# Shaping a minibinder against a Nocardia regulator

The target is a putative transcriptional regulator from Nocardia, or possibly one domain of it. The site is mostly helical, with some loop and strand, and mixes aromatic, aliphatic and charged side chains.

Target sequence: MDFVNQRVSENAATPFTTVMARVAAAEMAVLDLLARVPWLTVTQLAAEIELDQWVVRWAVIRLGTQRLIERRGGPDTDAWRITWRGKAFLKQIARDLEPRGRT

Starting minibinder, 92 residues: SSDDEELAREGADLLLQGFEGQAKHLKKMLENGELEKAEESLEAVLWFVKPIVEFKVENAKSPELKAKVKEVVEKVKAVEKALEKVRERLRQ

The predicted pose of the binder on its target:
């Protein structure tokens, strides 16, 4: 049974590709959760999504850099919410995934 | 604060582990003559890591974390140099 979280380090010859896929999946899960529940911390996000905290931390940082999510108040806060850009991004992804017969 | 520093340190350690794995993978691709795959891999790594590395550079506060982030920056530069070399080989 391959664990999703720490198995990246067991494959020392494995490139960033495995980590990138895990972080990308976490980014989508974080966006989806924050679209429903604002102001969650990285710890709360990781617990709800059931992913390794380091994967979720990386995903949150990448999403924040892209301004798809934002922190409450200042940089000392670790409570995050989805932005308008993040909501628009989710709607675009949902549209792209729809079966062709519905378009 | 100190929790933010620990999170940043854990992230930097994970980046360094990733660069070690990437270096091994690159070596195998070069040994196998897979230059186009090597180019694609290096480009993907840079696209993926640059935002978080830039974030860490801007937000590292302690001298210890700044030193570790500088080590990460040197790894990014090494990947950029490797990409340049692979691209040069592809033109030949």
């Amino acid at each position: 049974m391959d664990f999703v979280n720490q198995r990246v380090s067991e494959n020392a010859a494995t490139p960033f590709t495995t980590v990138m896929a895990r972080v990308a999946a976490a980014e989508m899960a974080v966006l989806d959760l924050l679209a429903r529940v604002p102001w969650l911390t990285v710890t709360q996000l990781a617990a709800e999504i059931e992913l390794d905290q380091w994967v979720v931390r990386w995903a949150v940082i990448r999403l924040g850099t892209q301004r798809l999510i934002e922190r409450r108040g200042g940089p000392d806060t670790d409570a995050w919410r989805i932005t308008w850009r993040g909501k628009a991004f989710l709607k675009q992804i949902a549209r792209d995934l729809e079966p062709r017969g519905r378009t | 604060s100190s929790d933010d520093e620990e999170l940043a340190r854990e992230g930097a350690d994970l980046l360094l582990q990733g660069f070690e794995g990437q270096a091994k993978h690159l070596k195998k691709m070069l040994e196998n003559g897979e230059l186009e795959k090597a180019e694609e891999s290096l480009e993907a790594v840079l696209w993926f890591v640059k935002p978080i590395v830039e974030f860490k550079v801007e937000n590292a506060k302690s001298p210890e974390l700044k030193a570790k982030v500088k080590e990460v920056v040197e790894k990014v530069k090494a990947v950029e140099k490797a990409l340049e070399k692979v691209r040069e080989r592809l033109r030949q």

All structures and binding outcomes here are computed, and none is measured in an experiment. Mutations are in the binder, and each mutant is compared with the reference, the best design so far. The first reference is the starting design, which has no reliable modelled position on the target.

## 1. F48G+P51K

This mutant is predicted to bind worse. In the binder's second helix, it removes an aromatic side chain and swaps a rigid proline for a flexible, charged lysine. Neither design docks convincingly, so the loss cannot be traced to a contact.

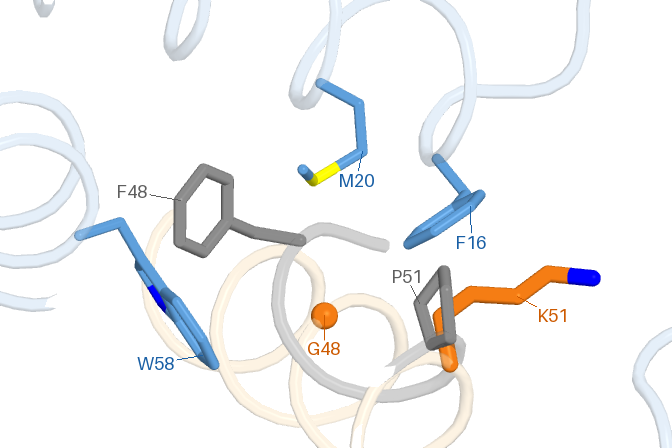
F48G+P51K with the old binder overlaid on the new pose, showing old side chains in gray, new ones in orange, and target Phe16, Met20 and Trp58 in blue. Dashes in these pictures mark polar contacts in a single prediction; the text goes by what most predictions agree on, which may be fewer bonds.

## 2. G18M+F48W

Computed binding stays about level. Methionine adds a flexible nonpolar side chain to the first helix, and tryptophan enlarges the ring at 48. The pose remains uncertain despite the added bulk, and the starting design stays the reference.

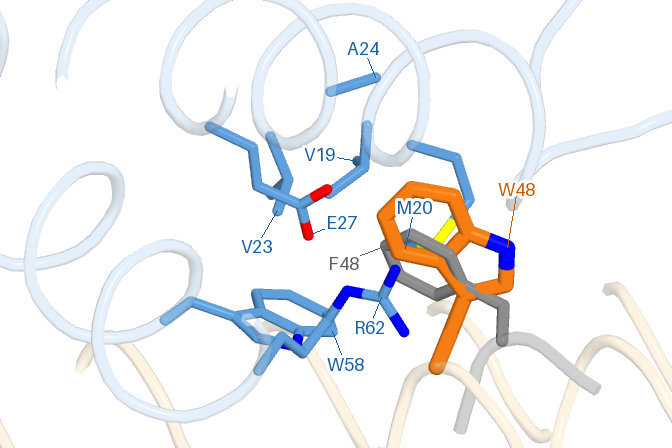
F48W with target residues including Val19, Met20, Val23, Trp58 and Arg62.

## 3. A44Y+F48I

The pair is predicted to be deleterious. The second helix gains a ring at 44 and trades the one at 48 for a branched aliphatic group. With no dependable pose, the cause is unclear.

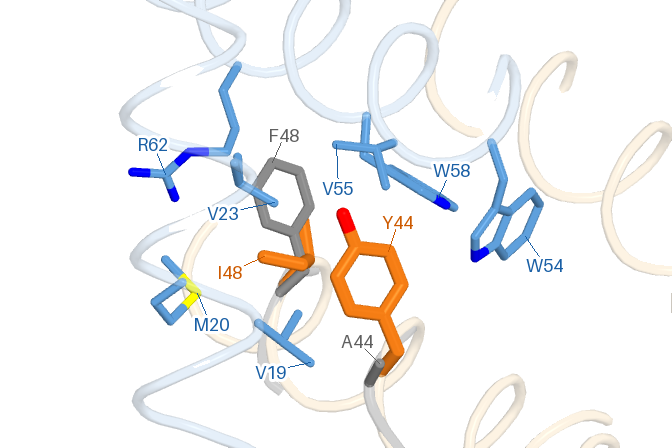
A44Y+F48I, old binder overlaid, with target residues including Met20, Trp54, Trp58 and Arg62.

## 4. L14F+P51I

Computed binding goes down. Both new residues are hydrophobic, one in each of the first two helices, but the extra nonpolar surface comes with no well-defined interface.

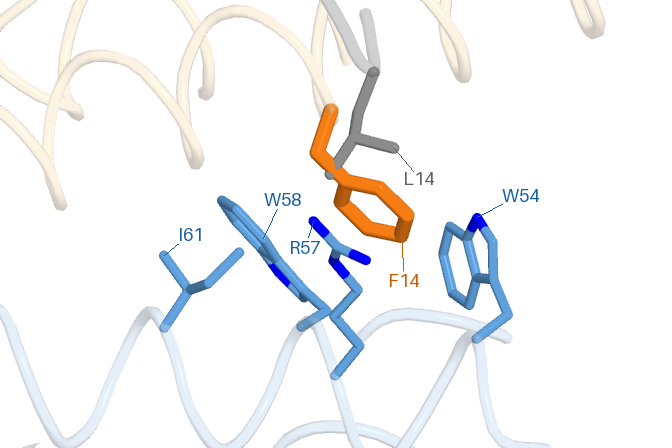
L14F, old binder overlaid, with target Trp54, Arg57, Trp58 and Ile61.

## 5. Q17N+F19P

The mutant is predicted to bind worse. Position 17 gets a shorter amide, and 19 exchanges its ring for proline. Lacking a backbone NH, proline may disturb the first helix, though the pose is too uncertain to show a cause.

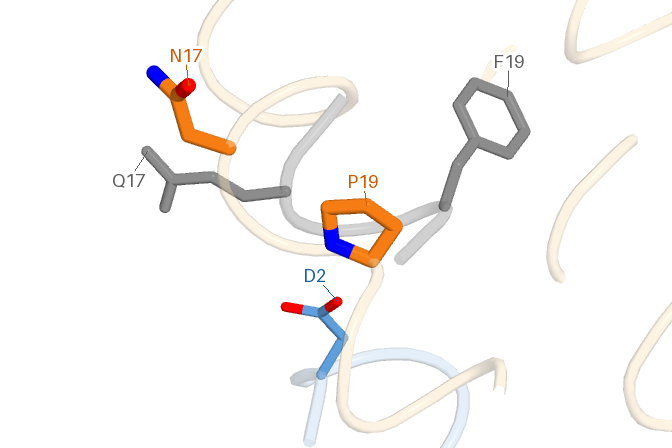
Q17N+F19P, old binder overlaid, with target Asp2.

## 6. Q22M+F48Y

These mutations lower predicted binding. The first helix loses a polar amide, while the ring at 48 gains a hydroxyl. There are no trustworthy contacts to compare.

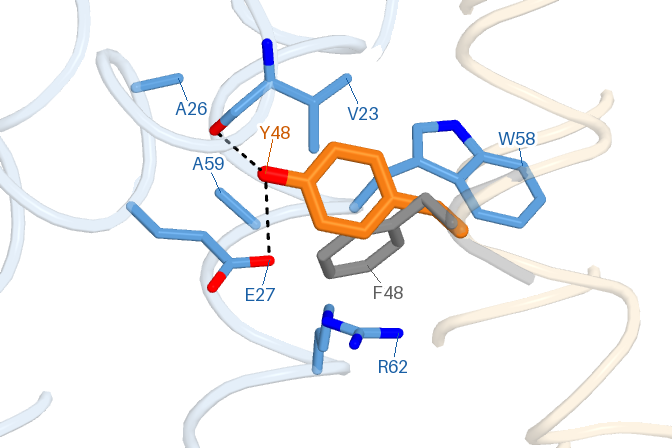
F48Y, old binder overlaid, with target residues including Val23, Glu27, Trp58 and Arg62.

## 7. Q17M+V49L

Computed binding falls. Methionine makes 17 nonpolar, and leucine, usually a better helix former than valine, lengthens 49. The binder's placement stays unresolved.

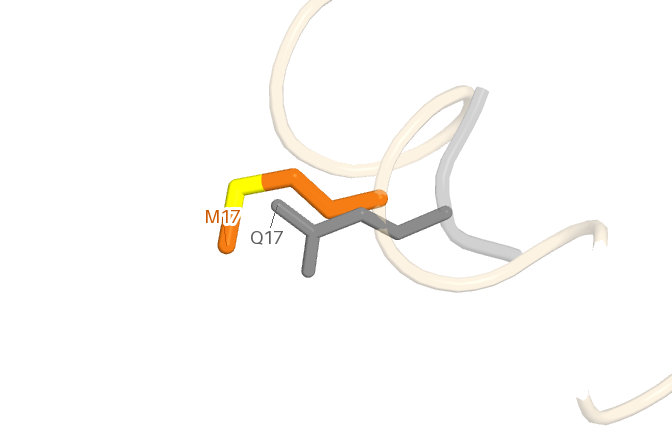
Q17M, old binder overlaid, with no target residue near enough to draw.

## 8. E10L+F55Y

This combination is predicted to be deleterious. It removes a negative charge from the first helix and adds a hydroxyl to the second. Neither mutation can be singled out, and docking is still unreliable.

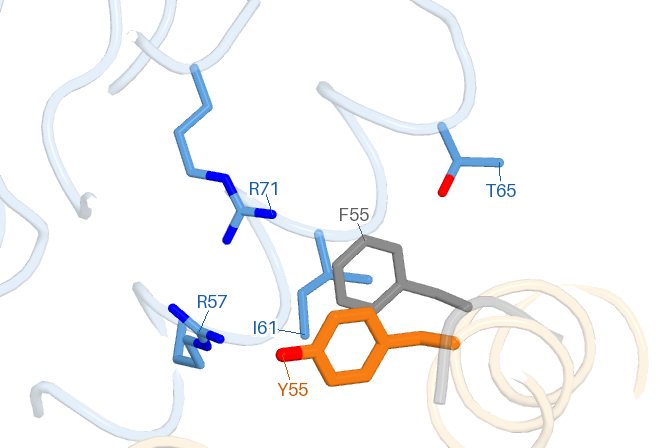
F55Y with target Arg57, Ile61, Thr65 and Arg71.

## 9. A44S+V49L

Predicted binding drops. Serine is more polar than alanine and less favorable in a helix. Both V49L mutants fare worse, which casts suspicion on that leucine, but each carries a second mutation and lacks a credible pose.

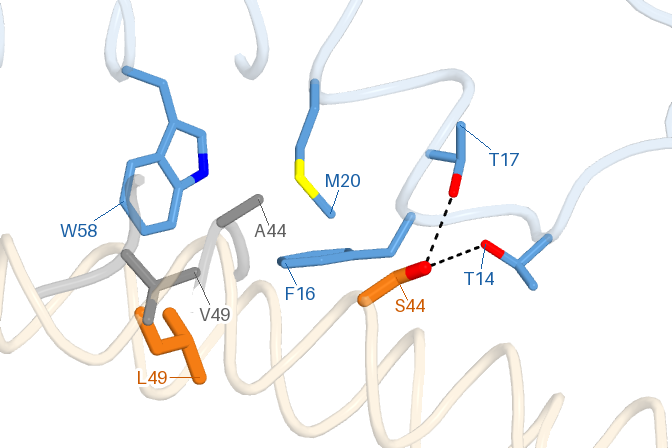
A44S+V49L with target Thr14, Phe16, Thr17, Met20 and Trp58.

## 10. F19R+V45A

The design is predicted to bind worse. Both helices give up hydrophobic bulk, and the first gains a positive charge. The unsettled model cannot say whether binder packing or target contact suffers.

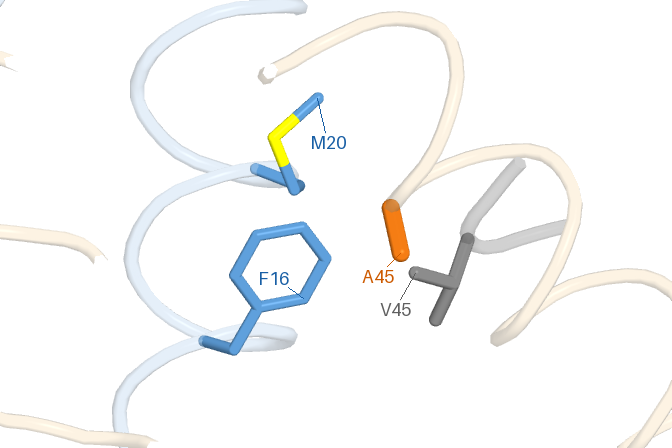
V45A with target Phe16 and Met20.

## 11. L15E+P51A

Computed binding goes down here. Alanine should suit a helix better than proline, whereas glutamate would be costly if position 15 is buried. Without a firm pose, that is only a guess.

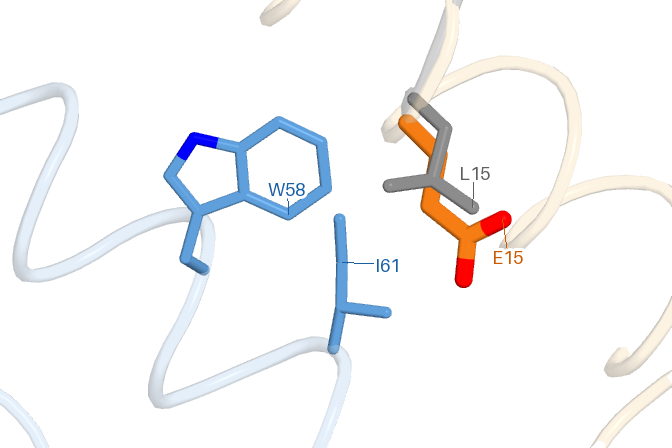
L15E, old binder overlaid, with target Trp58 and Ile61.

## 12. L7D+F48Y

The pair is predicted to be deleterious. A short, acidic residue replaces leucine early in the first helix, alongside tyrosine at 48. No dependable contacts explain the result, and the starting design remains the reference.

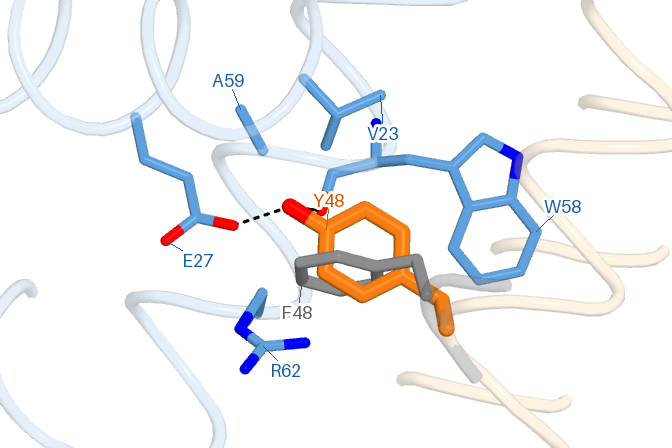
F48Y, old binder overlaid, with target Val23, Glu27, Trp58, Ala59 and Arg62.

## 13. L14K+G18L

This mutant is predicted to bind far better and becomes the reference. A well-defined pose appears, with both new side chains in the first helix meeting the target. Binder Leu18 nestles against target Thr14, Phe16, Val19 and Trp58, while binder Lys14 lies along target Trp54 and Trp58.

Leucine plausibly fills a nonpolar space that glycine cannot, and it also favors a helix. Lysine can rest its hydrocarbon stem on tryptophan rings while keeping its charge near water. The two arrive together, so neither earns the credit alone. The flat result for G18M+F48W also warns that adding a nonpolar side chain at 18 does not guarantee a gain.

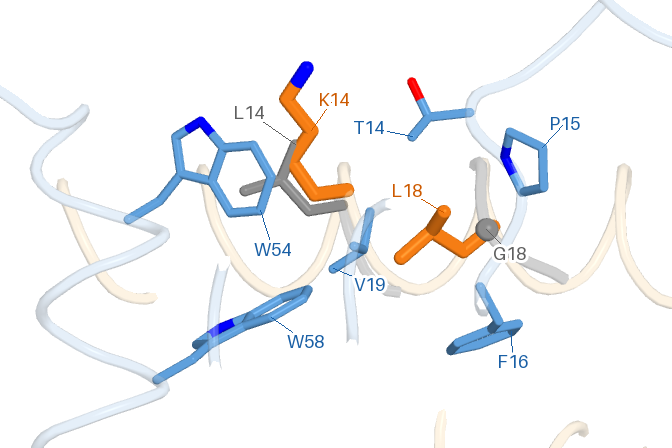
L14K+G18L with target Thr14, Pro15, Phe16, Val19, Trp54 and Trp58.

## 14. Q22S+A44K

The pair is predicted to be neutral and is not kept. Binder Ser22 touches target Phe16 as glutamine did, and binder Lys44 meets target Met20 as alanine did. One side chain shrinks and the other grows without changing partners, suggesting some freedom at both positions.

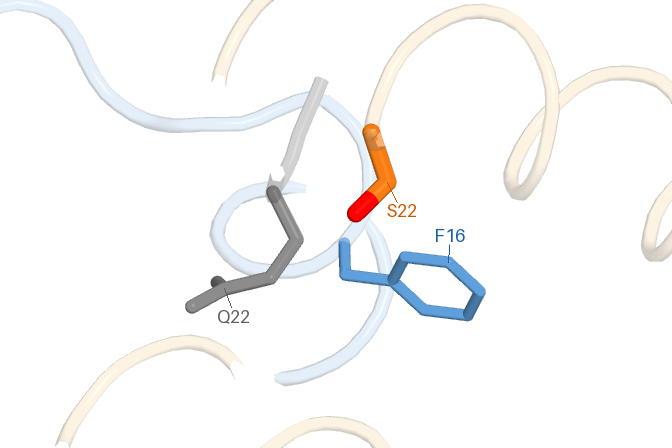
Q22S with target Phe16.

## 15. Q17K+F55Y

Computed binding is essentially unchanged, so the reference stands. Binder position 17 has no persistent target contact as glutamine or lysine. In the second helix, Tyr55 keeps the phenylalanine's contact with target Ile61 but loses the one with target Arg71.

Elsewhere, binder Lys56 no longer sits close to the similarly charged target Arg57. That relief may offset the lost packing.

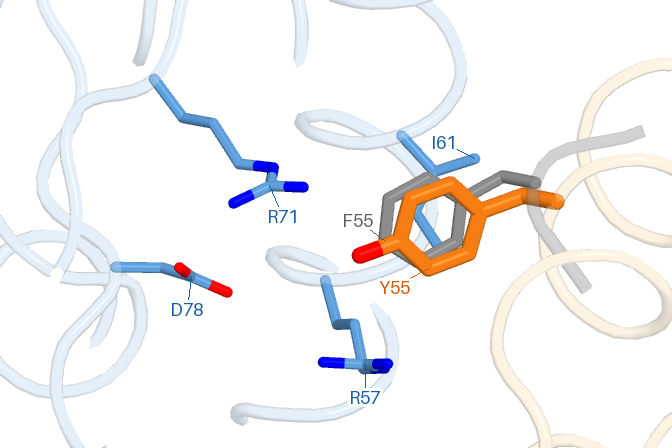
F55Y with target Arg57, Ile61, Arg71 and Asp78.

## 16. F55Y+K56D

These mutations are predicted to be beneficial, and both are kept. Binder Tyr55 preserves the phenylalanine's packing against target Ile61 and Arg71 and adds a hydrogen bond to Arg71. At binder position 56, a lysine uncomfortably close to target Arg57 becomes an aspartate that forms a salt bridge with it. Binder Ala44 loses touch with target Met20.

Turning repulsion into attraction is a likely source of the gain. F55Y brings no improvement with its earlier partners, which points toward Asp56, but K56D is never tried alone and the new hydrogen bond may contribute.

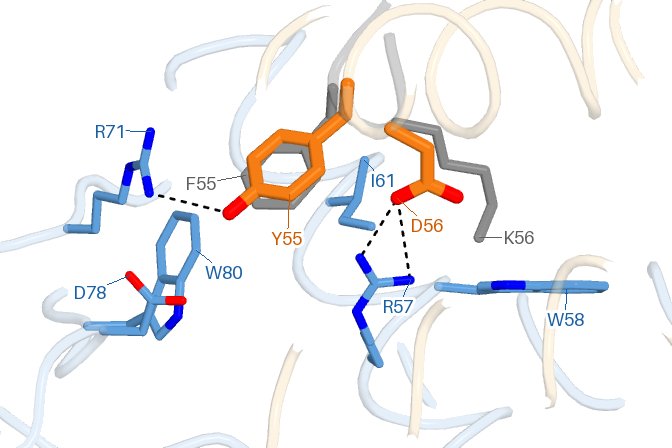
F55Y+K56D with target residues including Arg57, Trp58, Ile61 and Arg71.

## The final design

The best design carries L14K+G18L+F55Y+K56D. It is predicted to bind far better than the start, with a confidently modelled interface.

Final sequence: SSDDEELAREGADKLLQLFEGQAKHLKKMLENGELEKAEESLEAVLWFVKPIVEYDVENAKSPELKAKVKEVVEKVKAVEKALEKVRERLRQ

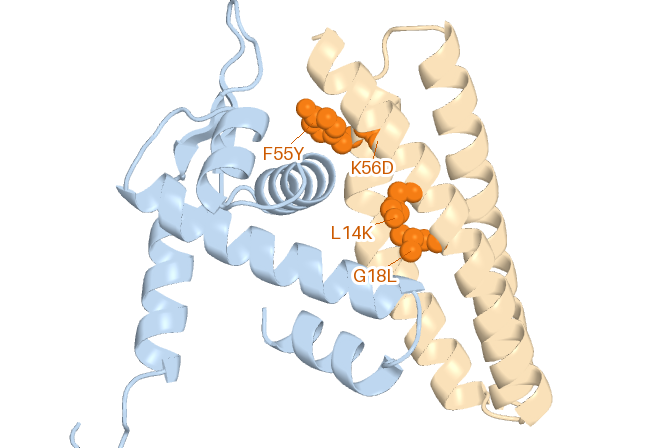
The final complex, with the target in pale blue, the binder in pale orange and the side chains that differ from the start as orange spheres.

## What this target wants

The predictions favor nonpolar cover for target Phe16, Val19 and Trp58. Binder Leu18 and Phe48 each reach that whole patch, with Phe48 extending to target Met20, Val23 and Arg62. Around them, binder Phe19, Val45 and Val49 meet target Phe16, while binder Leu15 and Ile52 meet target Trp58. The backbones of binder Trp47 and Phe48 hydrogen-bond to target Arg62.

Beside this core, the models favor long side chains against target Trp54, supplied by binder Glu10 and Lys14. Target Arg57 pairs with acidic residues, binder Asp4 and Asp56. Binder Tyr55 offers a ring for target Ile61 and a hydrogen bond for target Arg71. Binder positions 17, 22 and 44 appear more forgiving.

The predictions argue against a positive charge at binder position 56, and against giving up the hydrophobic side chains at 7, 15, 19, 45 and 48. That last caution is tentative, since those substitutions come in pairs and in designs without a reliable pose.